Substitutions in a nanobody designed against aminoglycoside N(6')-acetyltransferase type 1

Target, aminoglycoside N(6')-acetyltransferase type 1: MDGITKDSIKTAKLMKQLWPQLTDKEAIDEVKRYTNGKNTAIFTEVENDTIVGLALCSLRFDYVEGCKYSPVGFLEGIIVDEEYRLKDIAKNLCTKCEEWAKNKGCKEFASDCTLTNTNSIRFHLNIGFQEANRIIHFKKKL

Starting nanobody, numbered sequentially: EVQLVESGGGVVQPGGSLRLSCVASRIALSLYPMAWYRQTPGNQRDWLATITRHGSTKYADSVKGRFTVSRDNAKNTVYLQMNSLRPEDTALYYCRDSTSDYWGQGTLVTVSS

The two are predicted to dock like this:
């Protein structure tokens, strides 16, 4: 019973929405790693016995842009099913990650997102993150 | 379980070069920053370099200009190119992803005349 549960399968499905490049096996393995790690955590929200959101967090001990302490609590990913986004679920999940990091002794909590994800930018700012840096990648074909 | 296997260490003369490799299993390296550390006997592990998932790099002052970190996400591998090696670079070298809670065995680099 302890190998694969239906909760793990549903959580892995949400994880693949967050990171579509993962295979099914890789997503299940990441759910297990976050669940079992000392320096990682996963939080889920359930509505009507269905997992509708998840957040993944970690302790980062090396360089984190804009931070000066170690370790830094880091929001590695957060996703809420489209049908449930009006219920503050993402804010609640992030708060759980922040409390987890604080209990681990972190003085800072960090995250990132792509510049084109304006909803994520607004979300982070609305819940108290401060923008630390922006990176634009350039290339030229020769 | 996550495994990180460092390799490529060896004995070189001062001024020489080595390329270290770090291969990860059961981790999608494309999701995470990767970092290199080194340790001499009796000391804490020192951070050397970090490469973000998108390829941006940061270096400790002691190695900036001499070491280059890179990644090949298709091979789940991170590299450390070490040039202009000095005797003080002698150490056991480790890699890790930024979310890992364990250390591998490391790979030994010895720089001696």

All structures and binding effects described here came from computation, not experiment.

The first step, Leu31Thr, replaced a CDR1 leucine that lay against target Trp19 and Leu22. The result was a large predicted loss. No reliable binding pose emerged, perhaps because the smaller, more polar threonine covered these hydrophobic side chains poorly.

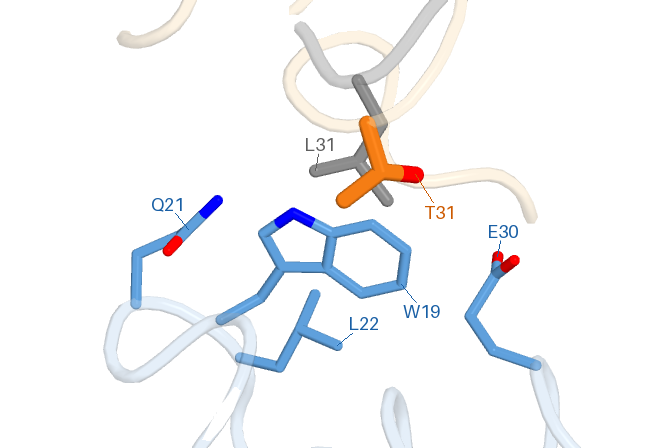
Leu31Thr, with the old side chain in gray, the new in orange, and target Trp19, Gln21, Leu22 and Glu30 in blue. Here and below, any dashes link polar atoms that lie close in one sampled model; a bond that most other predictions lack is treated as absent in the text.

The second step paired Arg53Lys and Lys58Tyr in CDR2. Arg53 had no consistent partner, while Lys58 rested on target Tyr63. The pair gave a predicted gain and was kept. Lys53 also lacked a partner, Tyr58 retained the Tyr63 contact, and binder Thr50 acquired a hydrogen bond to target Asp62. Aromatic packing may have helped, although neither substitution was tested alone.

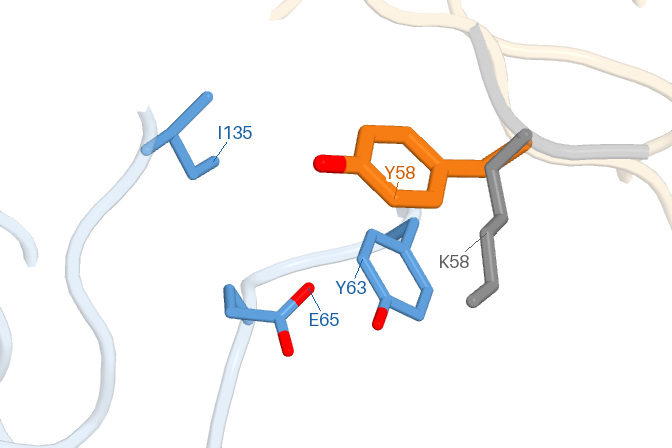
Lys58Tyr beside target Tyr63, Glu65 and Ile135.

Thr50Tyr and Ser98Glu next replaced two hydrogen-bond partners of target Asp62, one in CDR2 and one in CDR3; Ser98 also touched target Arg60. A large predicted loss followed against the best design so far. The nanobody could not be placed with confidence, possibly because tyrosine crowded the site or glutamate repelled Asp62.

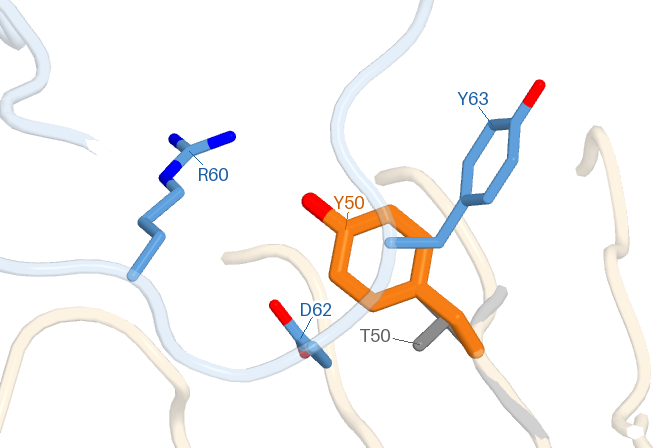
Thr50Tyr, laid onto the earlier design's pose, with target Arg60, Asp62 and Tyr63.

The fourth step combined Tyr32Arg, Pro33Asn, Tyr58His and Asp97Asn. In CDR1, Tyr32 hydrogen-bonded to target Glu30 and Tyr34, and Pro33 touched target Arg60. Tyr58 met target Tyr63, and Asp97 in CDR3 had no lasting contact. Together the substitutions brought a large predicted loss. With no dependable pose, the cause could not be traced.

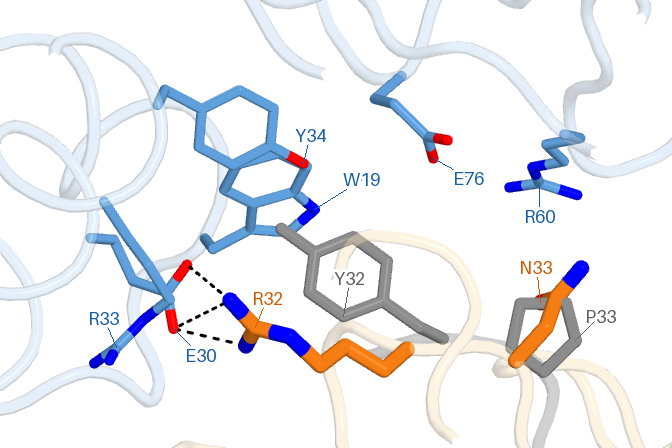
Tyr32Arg and Pro33Asn with target Trp19, Glu30, Arg33, Tyr34, Arg60 and Glu76.

Tyr32Phe and Thr99Leu changed the same tyrosine and a CDR3 threonine that hydrogen-bonded to target Arg33 and touched Ser58 and Glu76. The predicted loss was large, and the pose uncertain. Each substitution removed a hydroxyl, so lost hydrogen bonds at either site may have contributed.

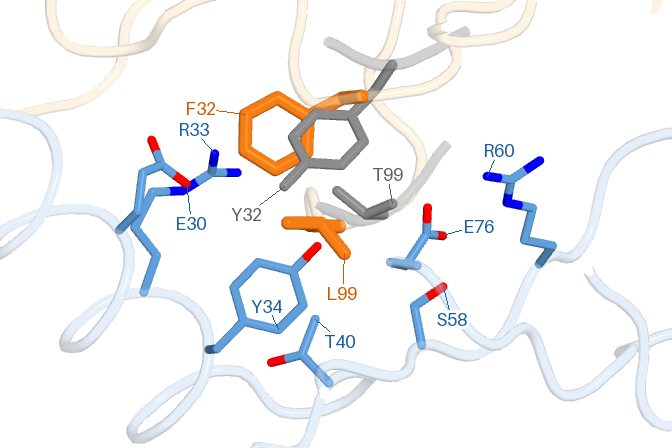
Tyr32Phe and Thr99Leu with target Glu30, Arg33, Tyr34, Ser58 and Glu76.

Leu31Ile revisited the CDR1 leucine, which in the best design so far touched only target Trp19. It produced a predicted gain and was retained. Ile31 reached both Trp19 and Leu22, binder Arg26 formed a salt bridge with target Glu26, and binder Ser30 hydrogen-bonded to target Gln21. Isoleucine has leucine's size but branches nearer the backbone, a shape that probably fitted this patch better.

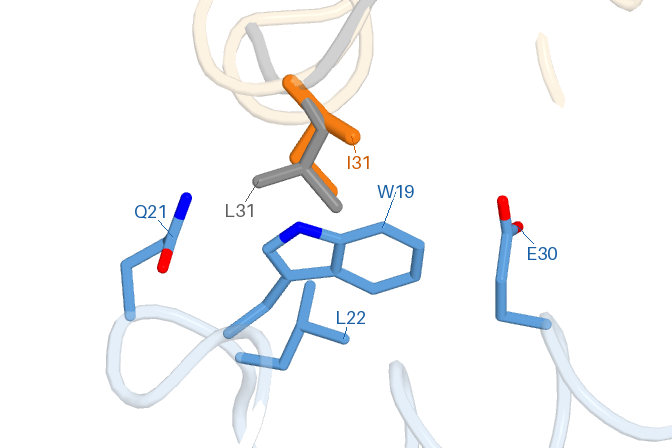
Leu31Ile with target Trp19, Gln21, Leu22 and Glu30.

The seventh step made Ile31Phe, Thr50Ile, Ser98Gln and Asp101Thr. Ile31 covered the hydrophobic patch, Thr50 and Ser98 hydrogen-bonded to target Asp62, and Asp101 in CDR3 hydrogen-bonded to the target loop at Lys38 and Asn39. This variant showed a large predicted loss and had no clear pose. Excess bulk at position 31 and disrupted hydrogen bonds were both plausible causes.

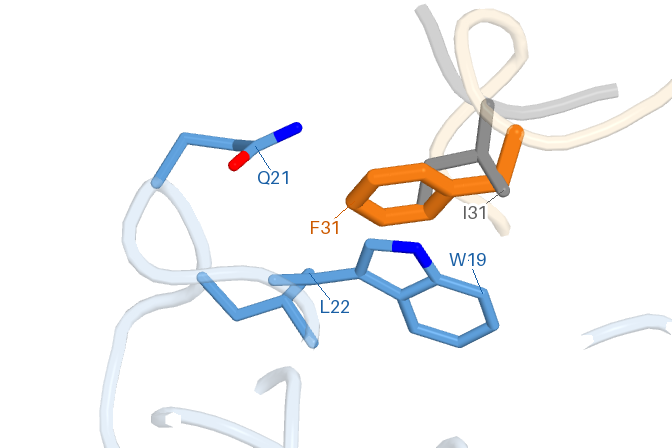
Ile31Phe with target Trp19, Gln21 and Leu22.

Ala28Val, Tyr32Arg, His54Tyr and Ser100Gln spanned all three CDRs. Ala28 had no regular partner, Tyr32 contacted target Trp19, Glu30, Arg33 and Tyr34, His54 met target His137, and Ser100 grazed target Arg33. The outcome was a predicted gain, and all four were carried forward. In a shifted pose, Val28 lay against target Leu22 and Glu26, Tyr54 against target Asp112, Cys113 and Thr114, and Gln100 against Arg33. Arg32 formed a salt bridge with Glu30, despite sitting near the positive Arg33, while binder Arg26 lost its salt bridge. Broader packing may explain the gain, but no substitution was isolated. Tyr32Arg had also appeared in the fourth step, suggesting that the surrounding changes mattered.

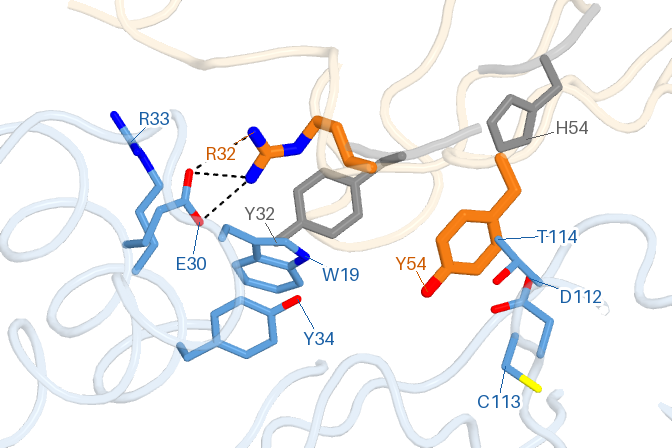
Tyr32Arg and His54Tyr with target Trp19, Glu30, Arg33, Tyr34, Asp112, Cys113 and Thr114.

Ser30Thr and Ser98Asp altered serines that hydrogen-bonded to target Gln21 and Asp62, respectively. They led to a large predicted loss. Thr30 kept its bond, but Asp98 put a negative charge beside Asp62, which lost its salt bridge with binder Arg96. Repulsion was the likeliest explanation.

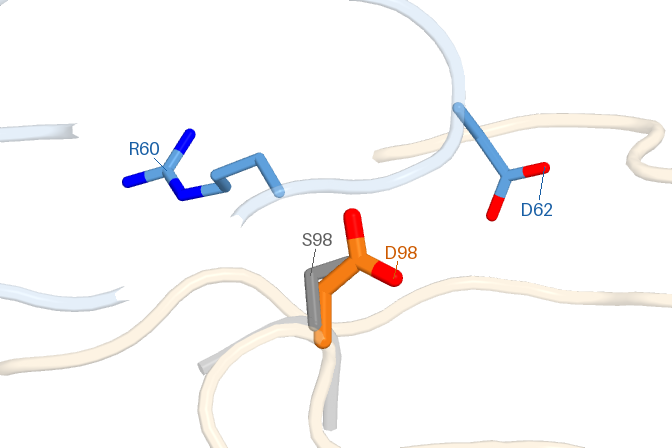
Ser98Asp with target Arg60 and Asp62.

The tenth step introduced Tyr58Asn and Thr99Ile. Tyr58 touched target Tyr63 and Glu65, while Thr99 touched target Tyr34 and hydrogen-bonded to Glu76. Predicted binding was essentially unchanged, and the pair was not adopted. Asn58 still met Tyr63 and hydrogen-bonded to Glu65; Ile99 kept the packing without the hydrogen bond. These differences may have offset one another.

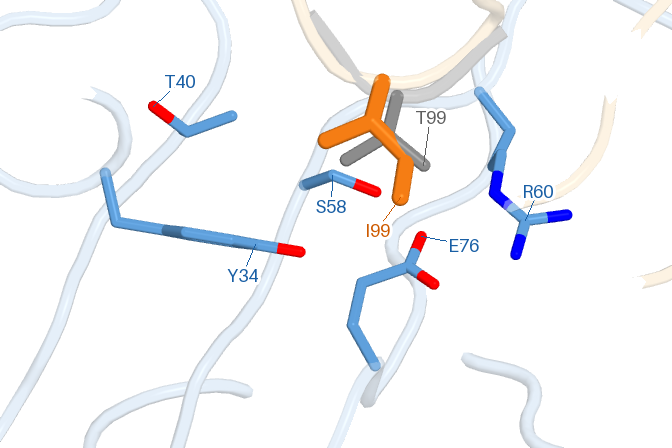
Thr99Ile with target Tyr34, Thr40, Ser58, Arg60 and Glu76.

Ser30Asp, Ser98Val, Thr99Tyr and Asp101Gly came next. The first three replaced hydrogen-bond partners of target Gln21, Asp62 and Glu76, whereas Asp101 no longer made a stable contact. A large predicted loss resulted. No convincing pose was found, leaving lost hydrogen bonds and crowding by tyrosine as conjectures.

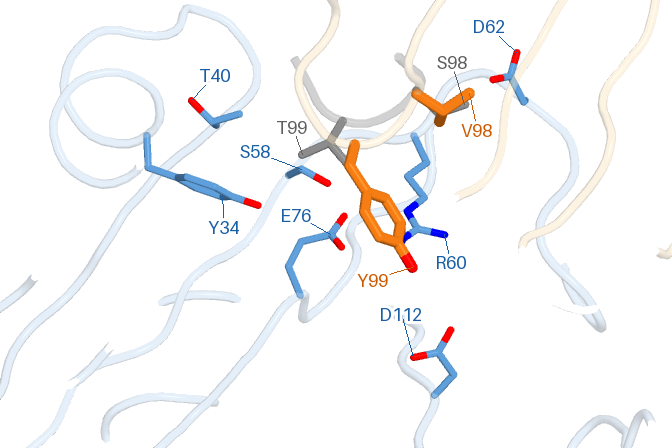
Thr99Tyr and Ser98Val with target Tyr34, Arg60, Asp62 and Glu76.

The twelfth step was Ile31Val with Pro33Arg. Ile31 contacted target Trp19, Leu22 and Glu30, and Pro33 rested on target Arg60. The pair caused a large predicted loss. Val31 no longer reached Glu30. The new arginine sat close to Arg60 and formed a salt bridge with target Asp62, which lost its contacts with binder Tyr37 and Arg96. Repulsion and lost contacts probably outweighed the new bridge.

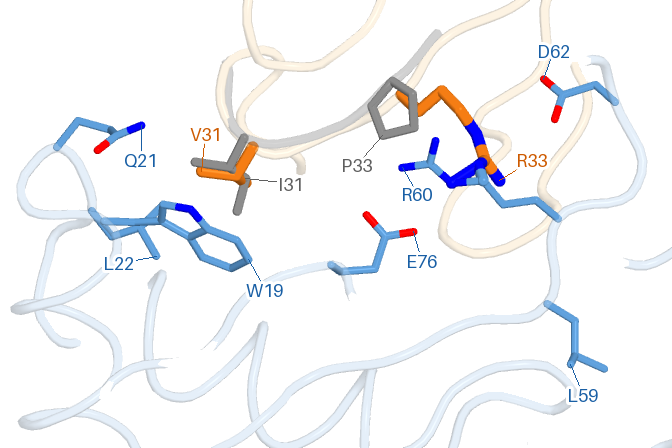
Ile31Val and Pro33Arg with target Trp19, Leu22, Arg60 and Asp62.

Thr99Val and Gln100Phe changed CDR3 neighbors, the first touching target Tyr34 and Glu76, the second target Arg33. Predicted binding stayed about level, so the best design so far stood. Val99 kept the packing but lost the Glu76 hydrogen bond, and Phe100 spread over target Arg33, Tyr34 and Thr40. The added packing may merely have compensated.

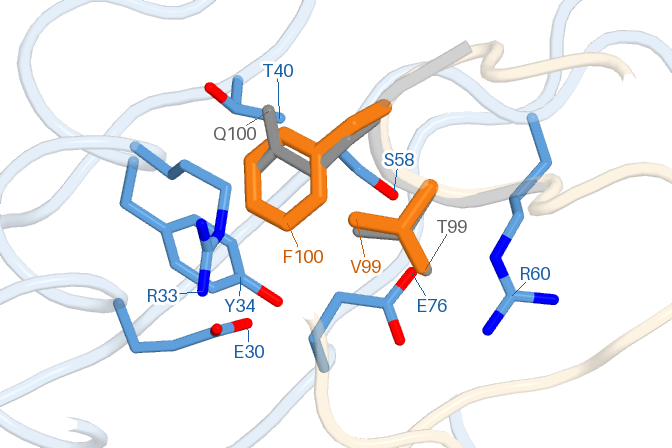
Thr99Val and Gln100Phe with target Arg33, Tyr34, Thr40 and Glu76.

Arg32Asn and Ser56Ile replaced the arginine paired with target Glu30 and a CDR2 serine that brushed target Ile135 and His137. The step gave a predicted loss. Asn32 hydrogen-bonded to Glu30, and Ile56 settled against Ile135 and His137. Giving up the salt bridge may have cost more than this packing returned.

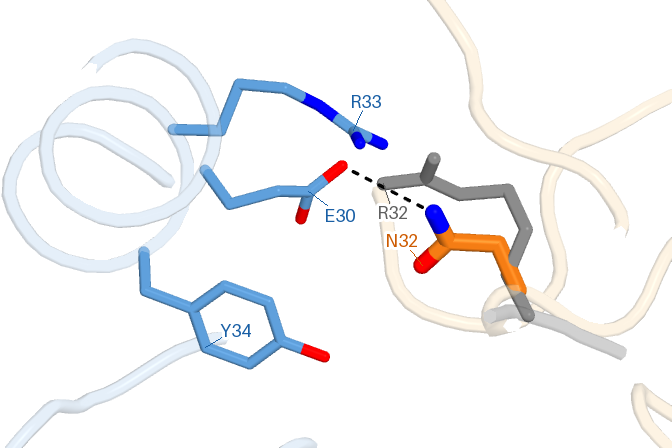
Arg32Asn with target Glu30, Arg33 and Tyr34.

The fifteenth step combined Ser30Tyr, Ala35Asp, Thr52Arg and Tyr58Phe. Ser30 hydrogen-bonded to target Gln21, Ala35 and Thr52 lightly touched target Asp62 and Asp112, respectively, and Tyr58 met target Tyr63 and Glu65. There was a large predicted loss. Tyr30 touched Gln21 without the hydrogen bond, and Phe58 kept only Tyr63. Asp35 lay near Asp62 and Arg52 near target Arg60, and binder Ser98 lost its bond to Asp62. The two like-charge pairings probably contributed.

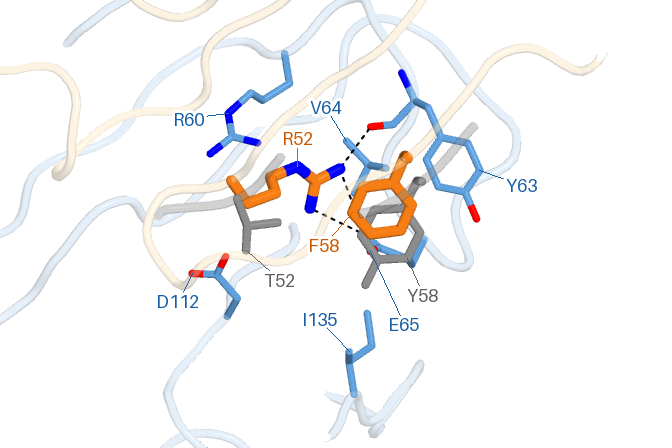
Tyr58Phe and Thr52Arg with target Arg60, Tyr63, Glu65 and Asp112.

The best design overall came from the eighth step and represented a large predicted gain over the start. It carried Ala28Val, Leu31Ile, Tyr32Arg, Arg53Lys, His54Tyr, Lys58Tyr and Ser100Gln.

Final nanobody: EVQLVESGGGVVQPGGSLRLSCVASRIVLSIRPMAWYRQTPGNQRDWLATITKYGSTYYADSVKGRFTVSRDNAKNTVYLQMNSLRPEDTALYYCRDSTQDYWGQGTLVTVSS

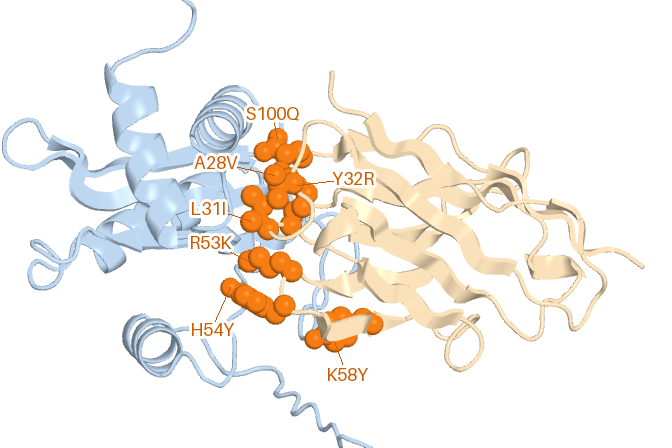
The final complex, with the target in pale blue, the binder in pale orange and side chains differing from the start as orange spheres.

In CDR1, the predictions favored a medium-sized hydrophobic residue at position 31 against target Trp19 and Leu22, with isoleucine the best tried. They also favored, as a group, Val28 on target Leu22 and Glu26, Arg32 paired with target Glu30, Tyr54 along target Asp112 to Thr114, and Gln100 on target Arg33. Around target Arg60 and Asp62, the preferred binder kept small, uncharged Pro33, Ala35, Thr50 and Ser98, with Arg96 supplying the salt bridge. There was more latitude elsewhere: paired substitutions tolerated asparagine at binder position 58, valine or isoleucine at 99, and phenylalanine at 100. The predictions argued against threonine at 31 and, on the evidence of combined substitutions, against acidic residues beside target Asp62, new arginines beside target Arg60, and replacing binder Ser98.